# Reshaping a nanobody against a bacterial response regulator

Let's begin with an arginine. It sits in a loop just past the last helix of our target, a bacterial response regulator, and our starting nanobody meets it with a pair of aspartates. Every structure and binding change here comes from computation, and none from experiment.

The target: MAESPHVLIVDDSARMVALLKRWLERADFRVTGVTTIQEAFAFLDNHVTDWVITDVMLPTGDGMDILERARVQQPGAKVVVMTAFGSQATRQRALSLGAYAFLSKPFSSQALLAILTRSADAADSS

The starting nanobody, our first reference: QVQLVESGGGLVQVGGSLRLSCVVSGSIRNIIAMGWYRQAPGKRREMVADILGDTDTNYAGSVKGRFTISRDNAKKTSYLQMNNVKPEDTGVYYCRLARGRNYWGQGTQVTVSS

The predicted pose of the binder on its target:
């Protein structure tokens, strides 16, 4: 039987992690939230996830490194990059590294859920 | 167990109209998105329309202005109103329901004849 998809959330703000977790669990996603790059790396090395949602700017490191780690360790996972400080260059770099989508903060629950539910790959999970 | 049953497909003349329905059976709450996809002979399955929540609709460019998606949450049903159909609208139409997991119907044939 297929389980609900899993999402790893990486953001240094515990409040942001809690908010995103609430939104996604209400939508029948399984969610793990972490606040440091070290926790994110540990998760990616030891557990399977379908989605990664990571902030670029982390006090403990660069979220682009999380994107790169996920692409190597879990190539089937889709990575969404978010940031309050996004530039066109930052967006282009994330996409060139294989990010599935880029979100500028602030964003609504509808914007996030649209990415996770409207993707062509999610639609093809037959 | 969640099941999706499409109905309303069939033969329709070019320029005509057809309404597809998709009824969701089973115990499911907080449906995030409902949508319609189609597959023409020799082509990949493509998105036709979806609706996120009650009002956030999205359409393929080839059907915009001609097709309308709607949903009735009390009946757990989505509708695709197809107006001014063209030969390229021919295909098998699949209902999709999204709530974390994706759920798919078995499809209903739509054939547009001149």
């Amino acid at each position: 039987m297929a389980e609900s998809p899993h999402v790893l959330i990486v953001d240094d703000s515990a409040r942001m992690v809690a908010l995103l977790k609430r939104w996604l669990e209400r939508a029948d996603f399984r969610v793990t939230g972490v606040t440091t790059i070290q926790e994110a790396f540990a998760f990616l090395d030891n557990h399977v996830t379908d989605w990664v949602i990571t902030d670029v700017m982390l006090p403990t490191g660069d979220g682009m490194d999380i994107l790169e780690r996920a692409r190597v360790q879990q190539p089937g996972a889709k990575v969404v990059v978010m940031t309050a400080f996004g530039s066109q260059a930052t967006r282009q770099r994330a996409l060139s590294l294989g990010a599935y989508a880029f979100l500028s903060k602030p964003f609504s629950s509808q914007a996030l859920l649209a990415i996770l539910t409207r993707s062509a790959d999610a639609a093809d999970s037959s | 167990q969640v099941q999706l049953v499409e109905s309303g497909g069939g033969l329709v003349q070019v320029g005509g109209s057809l309404r597809l329905s998709c009824v969701v059976s089973g115990s499911i709450r907080n449906i995030i998105a409902m949508g319609w996809y189609r597959q023409a002979p020799g082509k990949r399955r493509e998105m036709v329309a979806d609706i996120l929540g009650d009002t956030d609709t999205n359409y393929a460019g080839s059907v915009k202005g001609r097709f309308t998606i709607s949903r009735d949450n009390a009946k757990k049903t989505s509708y695709l109103q197809m107006n001014n159909v063209k030969p390229e609208d021919t295909g098998v139409y699949y209902c999709r329901l999204a709530r974390g997991r994706n759920y798919w119907g078995q499809g209903t044939q739509v054939t547009v004849s001149s």

Numbering is sequential along each chain. That arginine is the target's R118, and the aspartates are the binder's D50 and D56 in CDR2. Nearby, binder L52 rests against the target helix at Q110 and A114, while CDR3 reaches target A27, D28 and the N-terminus. All mutations are in the binder.

## D50K/R99Q

According to the prediction, the D50K/R99Q mutant binds far worse than the reference. D50 pairs with target R118, and R99, in CDR3, with target D28. The mutant finds no reliable pose, plausibly because both salt bridges go and lysine confronts a like charge.

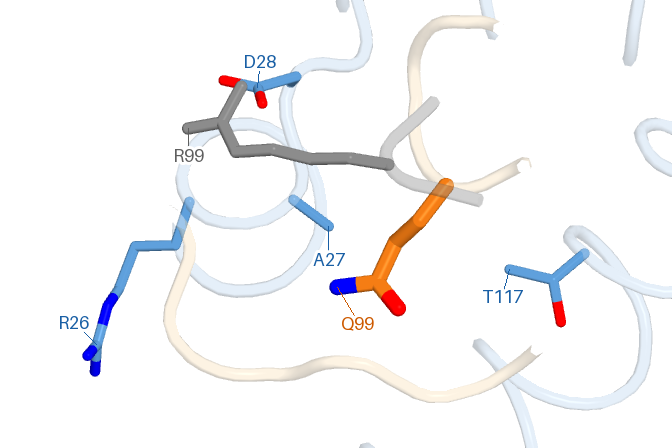
R99Q near target R26, A27 and D28, with the old side chain gray, the new orange and target residues blue. The close-ups each come from a single predicted structure, whose polar contacts are dashed; the discussion ignores those that don't recur across predictions.

## A33I/L52S

The way I see it, A33I/L52S is a predicted loss for binding. In CDR1, isoleucine packs against target A114, T117 and R118, where alanine only grazes T117. But serine gives up most of leucine's contact with the helix, which may outweigh that gain.

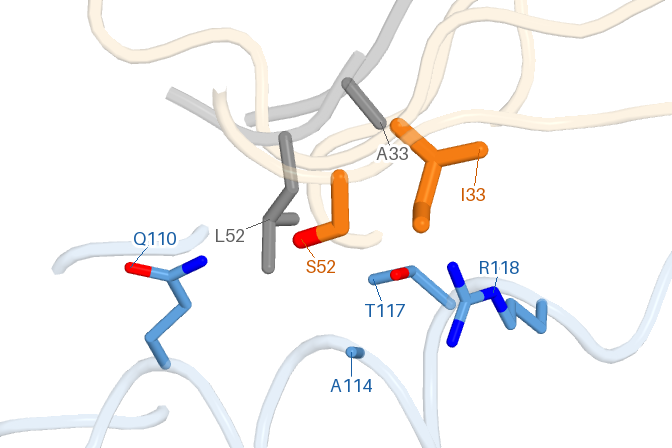
L52S and A33I beside target Q110, A114, T117 and R118.

## A33Q/D50W

Here we examine A33Q/D50W. Predicted binding is greatly diminished, and the placement becomes uncertain. Tryptophan cannot replace D50's charge pairing with target R118, and glutamine adds polar bulk near target T117. Either could be responsible.

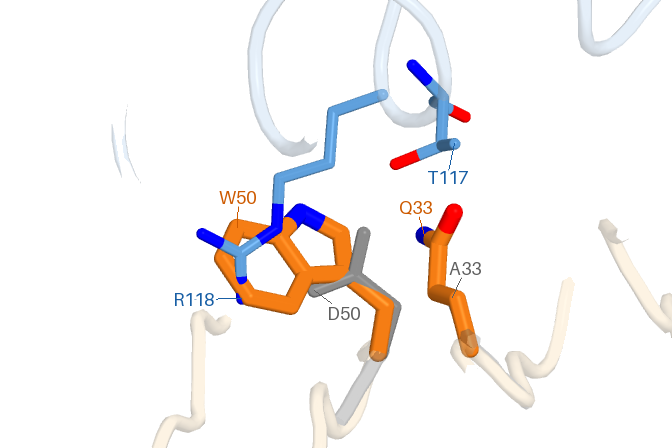
D50W and A33Q, overlaid on the reference pose, with target T117 and R118.

## I32T/N102G

The binder with I32T/N102G is predicted to underperform the reference badly, with no dependable pose. I32 in CDR1 lies against target A27, while N102 in CDR3 just brushes target A122. Threonine offers less hydrophobic surface, and glycine may loosen the loop.

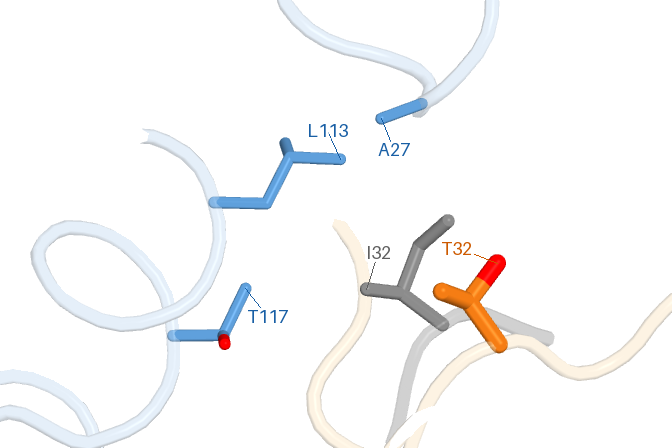
I32T, overlaid on the reference pose, with target A27, L113 and T117.

## D50L/A98R

According to the prediction, D50L/A98R binds much worse and has no settled position. Leucine keeps roughly aspartate's shape but lacks the charge that suits target R118. In CDR3, A98 lightly touches target T117, and arginine may be too large there.

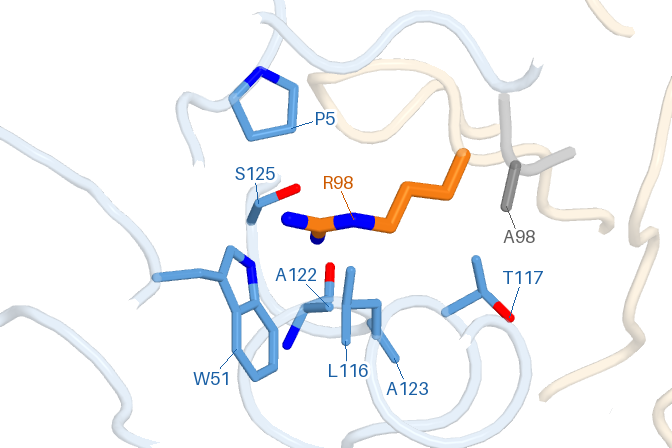
A98R, overlaid on the reference pose, near target P5, L116, T117 and A122.

## L52H/N102P

As I read the prediction, L52H/N102P is a heavy loss, leaving no trustworthy pose. Histidine puts a polar ring where leucine meets target Q110 and A114. Proline replaces a marginal contact with target A122 and could distort CDR3.

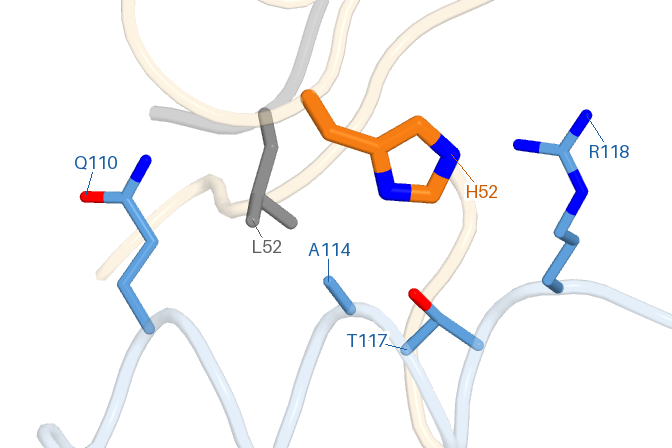
L52H beside target Q110, A114, T117 and R118.

## L52W/R99H

Now consider L52W/R99H. Computed binding drops sharply, and the complex is poorly defined. Tryptophan is hydrophobic but perhaps too bulky against target A114, while the shorter, mostly neutral histidine is unlikely to reproduce R99's contacts with target D28.

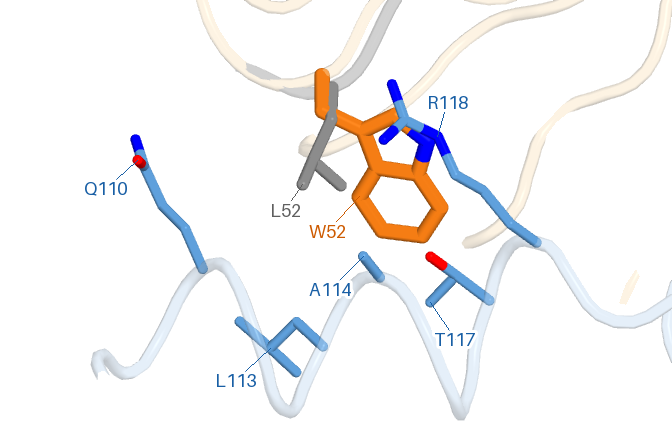
L52W, overlaid on the reference pose, with target Q110, A114 and R118.

## D56H/N102A

The binder with D56H/N102A underperforms the reference in the prediction. H56 keeps the backbone hydrogen bond to target R118, but the salt bridge becomes an ordinary hydrogen bond. A102 loses the faint contact with target A122. I suspect the missing charge matters more.

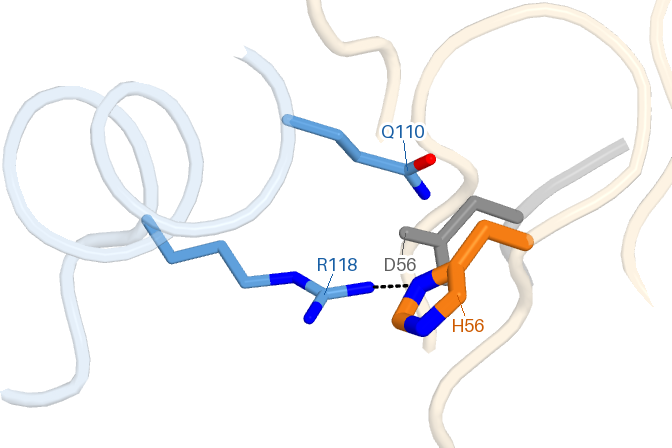
D56H beside target Q110 and R118.

## R29Y/L52I

According to the prediction, R29Y/L52I binds better, and it becomes our reference. Position 29, in CDR1, has no steady contact before or after. I52 keeps target A114 and trades Q110 for R118, so its branched shape may fit better. Binder R45 gains target A122, and R99 swaps its D28 salt bridge for a hydrogen bond to the target's R26 backbone. We cannot divide the credit.

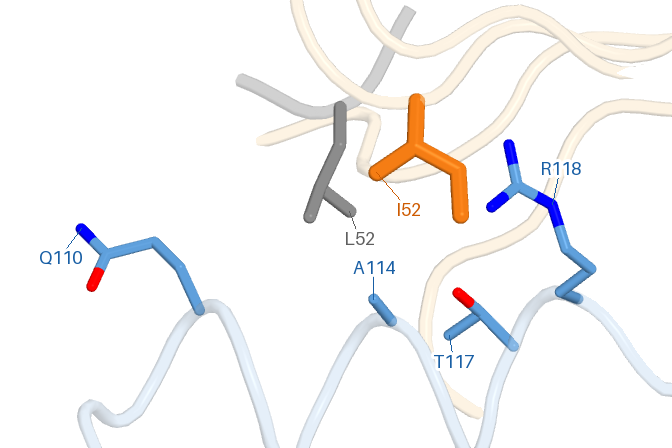
L52I beside target Q110, A114, T117 and R118.

## N30E/I32V

To my eye, N30E/I32V is a computed loss. In CDR1, E30 turns a glancing contact with target R26 into a salt bridge. However, I32 now rests on target L113 and T117, and valine retains only L113. Binder R101 also loses its bonds to target S4 and D28, and binder R45 leaves A122. These losses may outweigh the new bridge.

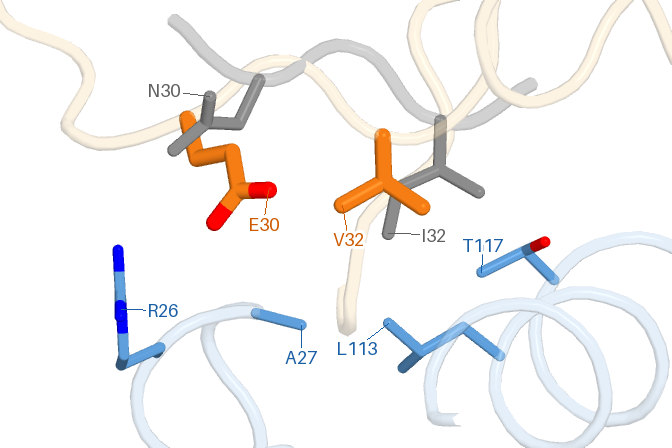
I32V and N30E with target R26, A27, L113 and T117.

## D50G/D56N

Here we look at D50G/D56N. Predicted binding is severely weakened, and no convincing pose emerges. Both mutations remove a negative charge from beside target R118. Asparagine can still hydrogen-bond, but that apparently cannot replace two salt bridges.

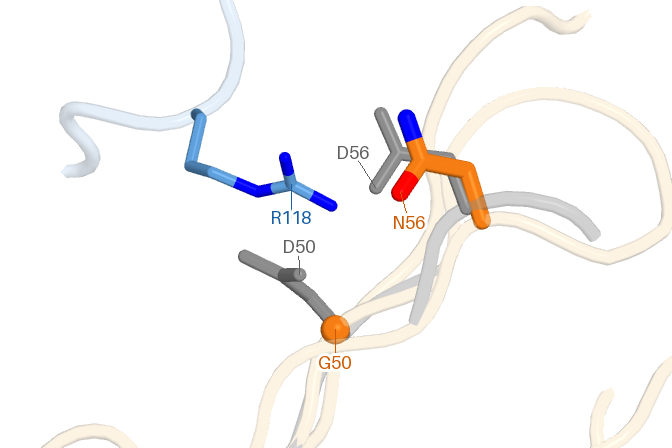
D56N and D50G, overlaid on the reference pose, with target R118.

## A33G/G100V

The binder with A33G/G100V falls far short of the reference in the prediction, and its placement is unresolved. G100, in CDR3, hydrogen-bonds backbone to backbone with target A27, a close approach that valine could obstruct. Glycine at 33 also removes a methyl group near target T117.

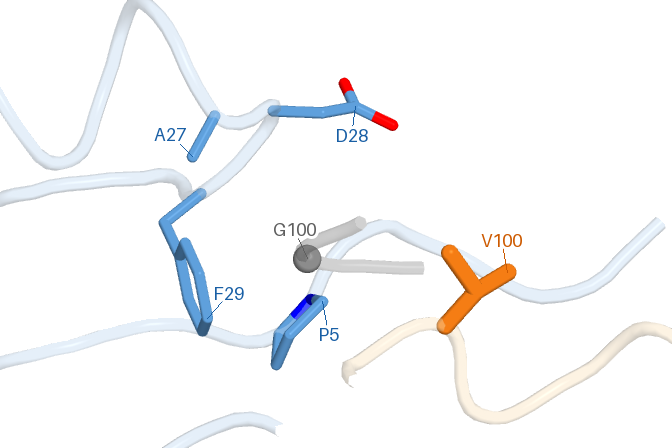
G100V, overlaid on the reference pose, with target P5, A27, D28 and F29.

## I52L/R99T

According to the prediction, I52L/R99T binds far worse, without a reliable pose. Leucine undoes the isoleucine that touches target A114 and R118, though the starting design tolerates it. Threonine may be too short to cover target A27 and D28 as R99 does.

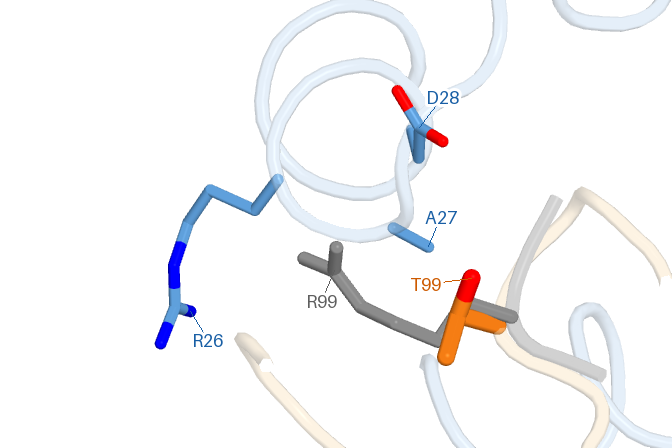
R99T beside target R26, A27 and D28.

## I32V/R99M

The way I see it, I32V/R99M is a predicted gain, and it is our new reference. This time valine holds both target L113 and T117. Methionine loses the hydrogen bond to target R26 but still covers A27 and D28, suggesting that a long, flexible chain suffices without charge. Binder R45 leaves target A122, while R101 gains packing on target E3 and S4 and a backbone hydrogen bond to D28, which may explain the improvement.

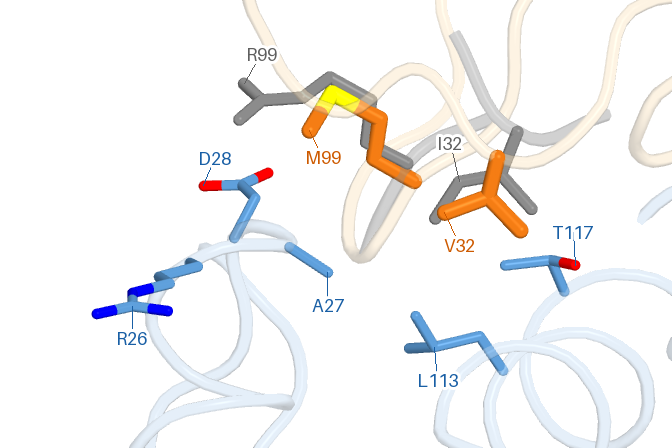
R99M and I32V with target R26, A27, D28, L113 and T117.

## Y29D/N30D

Next we examine Y29D/N30D. Modelled binding is greatly reduced, and the pose is uncertain. Both original residues only skim target R26, so the contacts explain little. Aspartate might seem to suit that arginine, but the target's acidic D28 is also close.

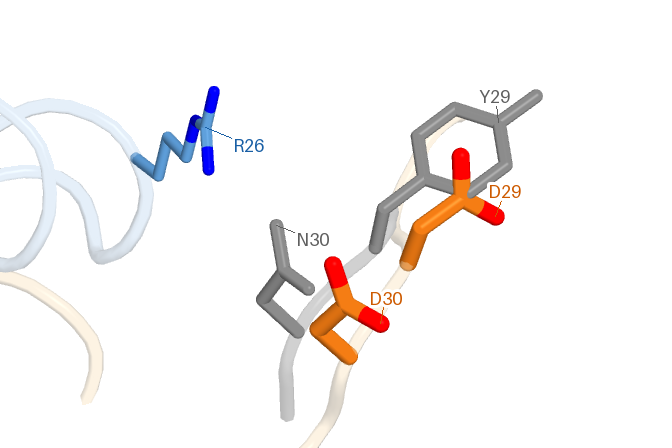
N30D and Y29D, overlaid on the reference pose, with target R26.

## N58G/R101M

The binder with N58G/R101M is expected to trail the reference by a wide margin, and cannot be placed with confidence. N58, in CDR2, hardly reaches target R118. R101 is the likelier cause: it hydrogen-bonds to target S4 and forms a salt bridge with D28, and methionine's side chain can reproduce neither.

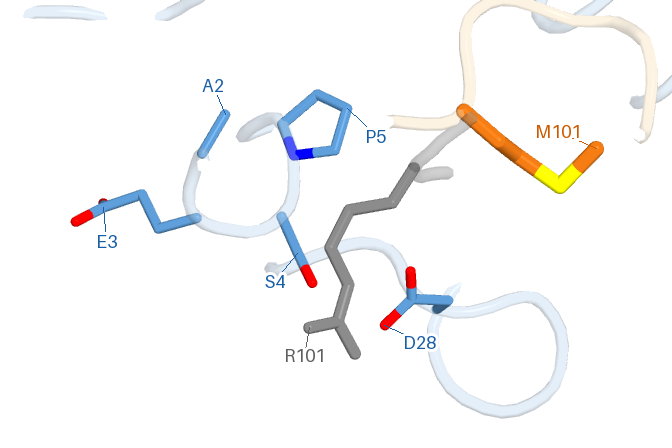
R101M, overlaid on the reference pose, with target E3, S4 and D28.

## N30E/T55D

According to the prediction, N30E/T55D binds better and takes over as the reference. E30 goes beyond asparagine's light touch, making both a salt bridge and a backbone hydrogen bond with target R26. Position 55, in CDR2, has no steady contact either way. Binder Y29 settles onto target R26 and D28 as M99 leaves A27 and D28. Recall that N30E/I32V fares worse before R99M and T55D are present, so context seems to matter.

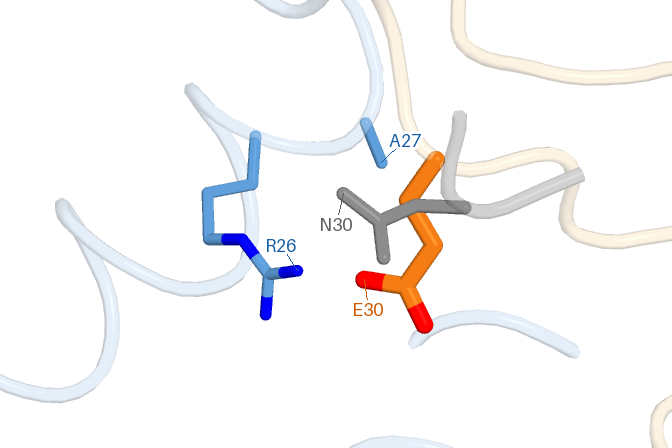
N30E beside target R26 and A27.

## E30D/D56L

As I read it, E30D/D56L is a large predicted loss, with no well-defined complex. Aspartate keeps E30's charge but may be too short for target R26, and leucine cannot maintain D56's salt bridge to target R118.

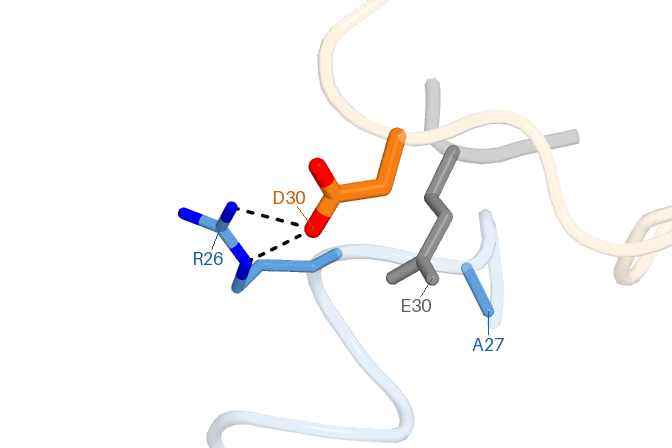
E30D beside target R26 and A27.

## I52L/R101N

Here we take I52L/R101N. Predicted binding falls steeply, and no credible pose remains. I52 now packs against target Q110, A114 and R118, with a backbone hydrogen bond to Q110, and leucine may disturb that fit. Asparagine lacks the reach and charge R101 uses at target S4 and D28.

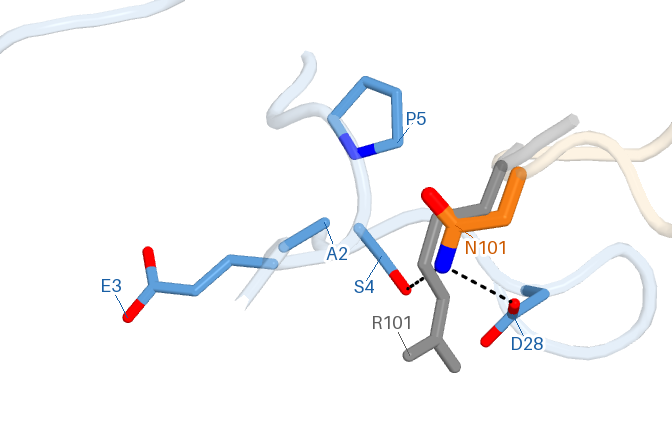
R101N beside target E3, S4 and D28.

## R29Y/N30E/I32V/L52I/T55D/R99M

The best design carries these mutations. It is predicted to bind far better than the start, with moderate confidence in its interface.

Its sequence: QVQLVESGGGLVQVGGSLRLSCVVSGSIYEIVAMGWYRQAPGKRREMVADIIGDDDTNYAGSVKGRFTISRDNAKKTSYLQMNNVKPEDTGVYYCRLAMGRNYWGQGTQVTVSS

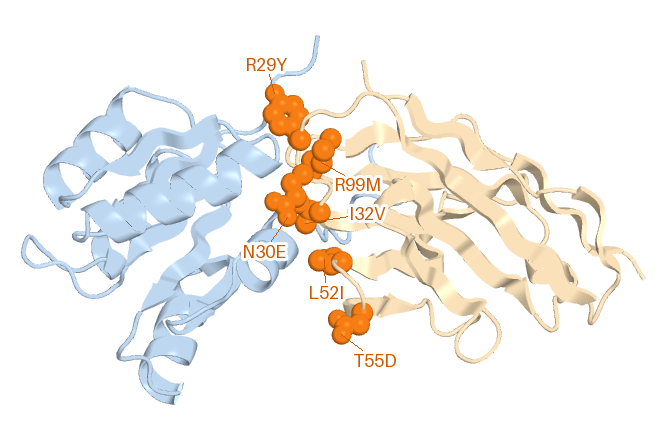
The final complex, target pale blue and binder pale orange, with side chains that differ from the start as orange spheres.

So what does this target want? Since the mutations come in pairs, each preference is an inference. The predictions favor complementary charges: binder D50 and D56 around target R118, E30 at target R26, and R101 at target D28.

Against the target helix, they favor compact hydrophobic side chains, with I52 on A114 and V32 on L113 and T117. They also favor Y29 over target R26 to D28, and G100 where the backbone meets target A27. Binder Y37, R44 and R96 contact target A123, D124 and T117 respectively, but remain untested.

The predictions argue against removing the charges at binder positions 50, 56 and 101, shortening the acid at 30, placing polar or bulky residues at 52, or crowding position 100. Position 99 can apparently lose its charge, provided it stays long and flexible.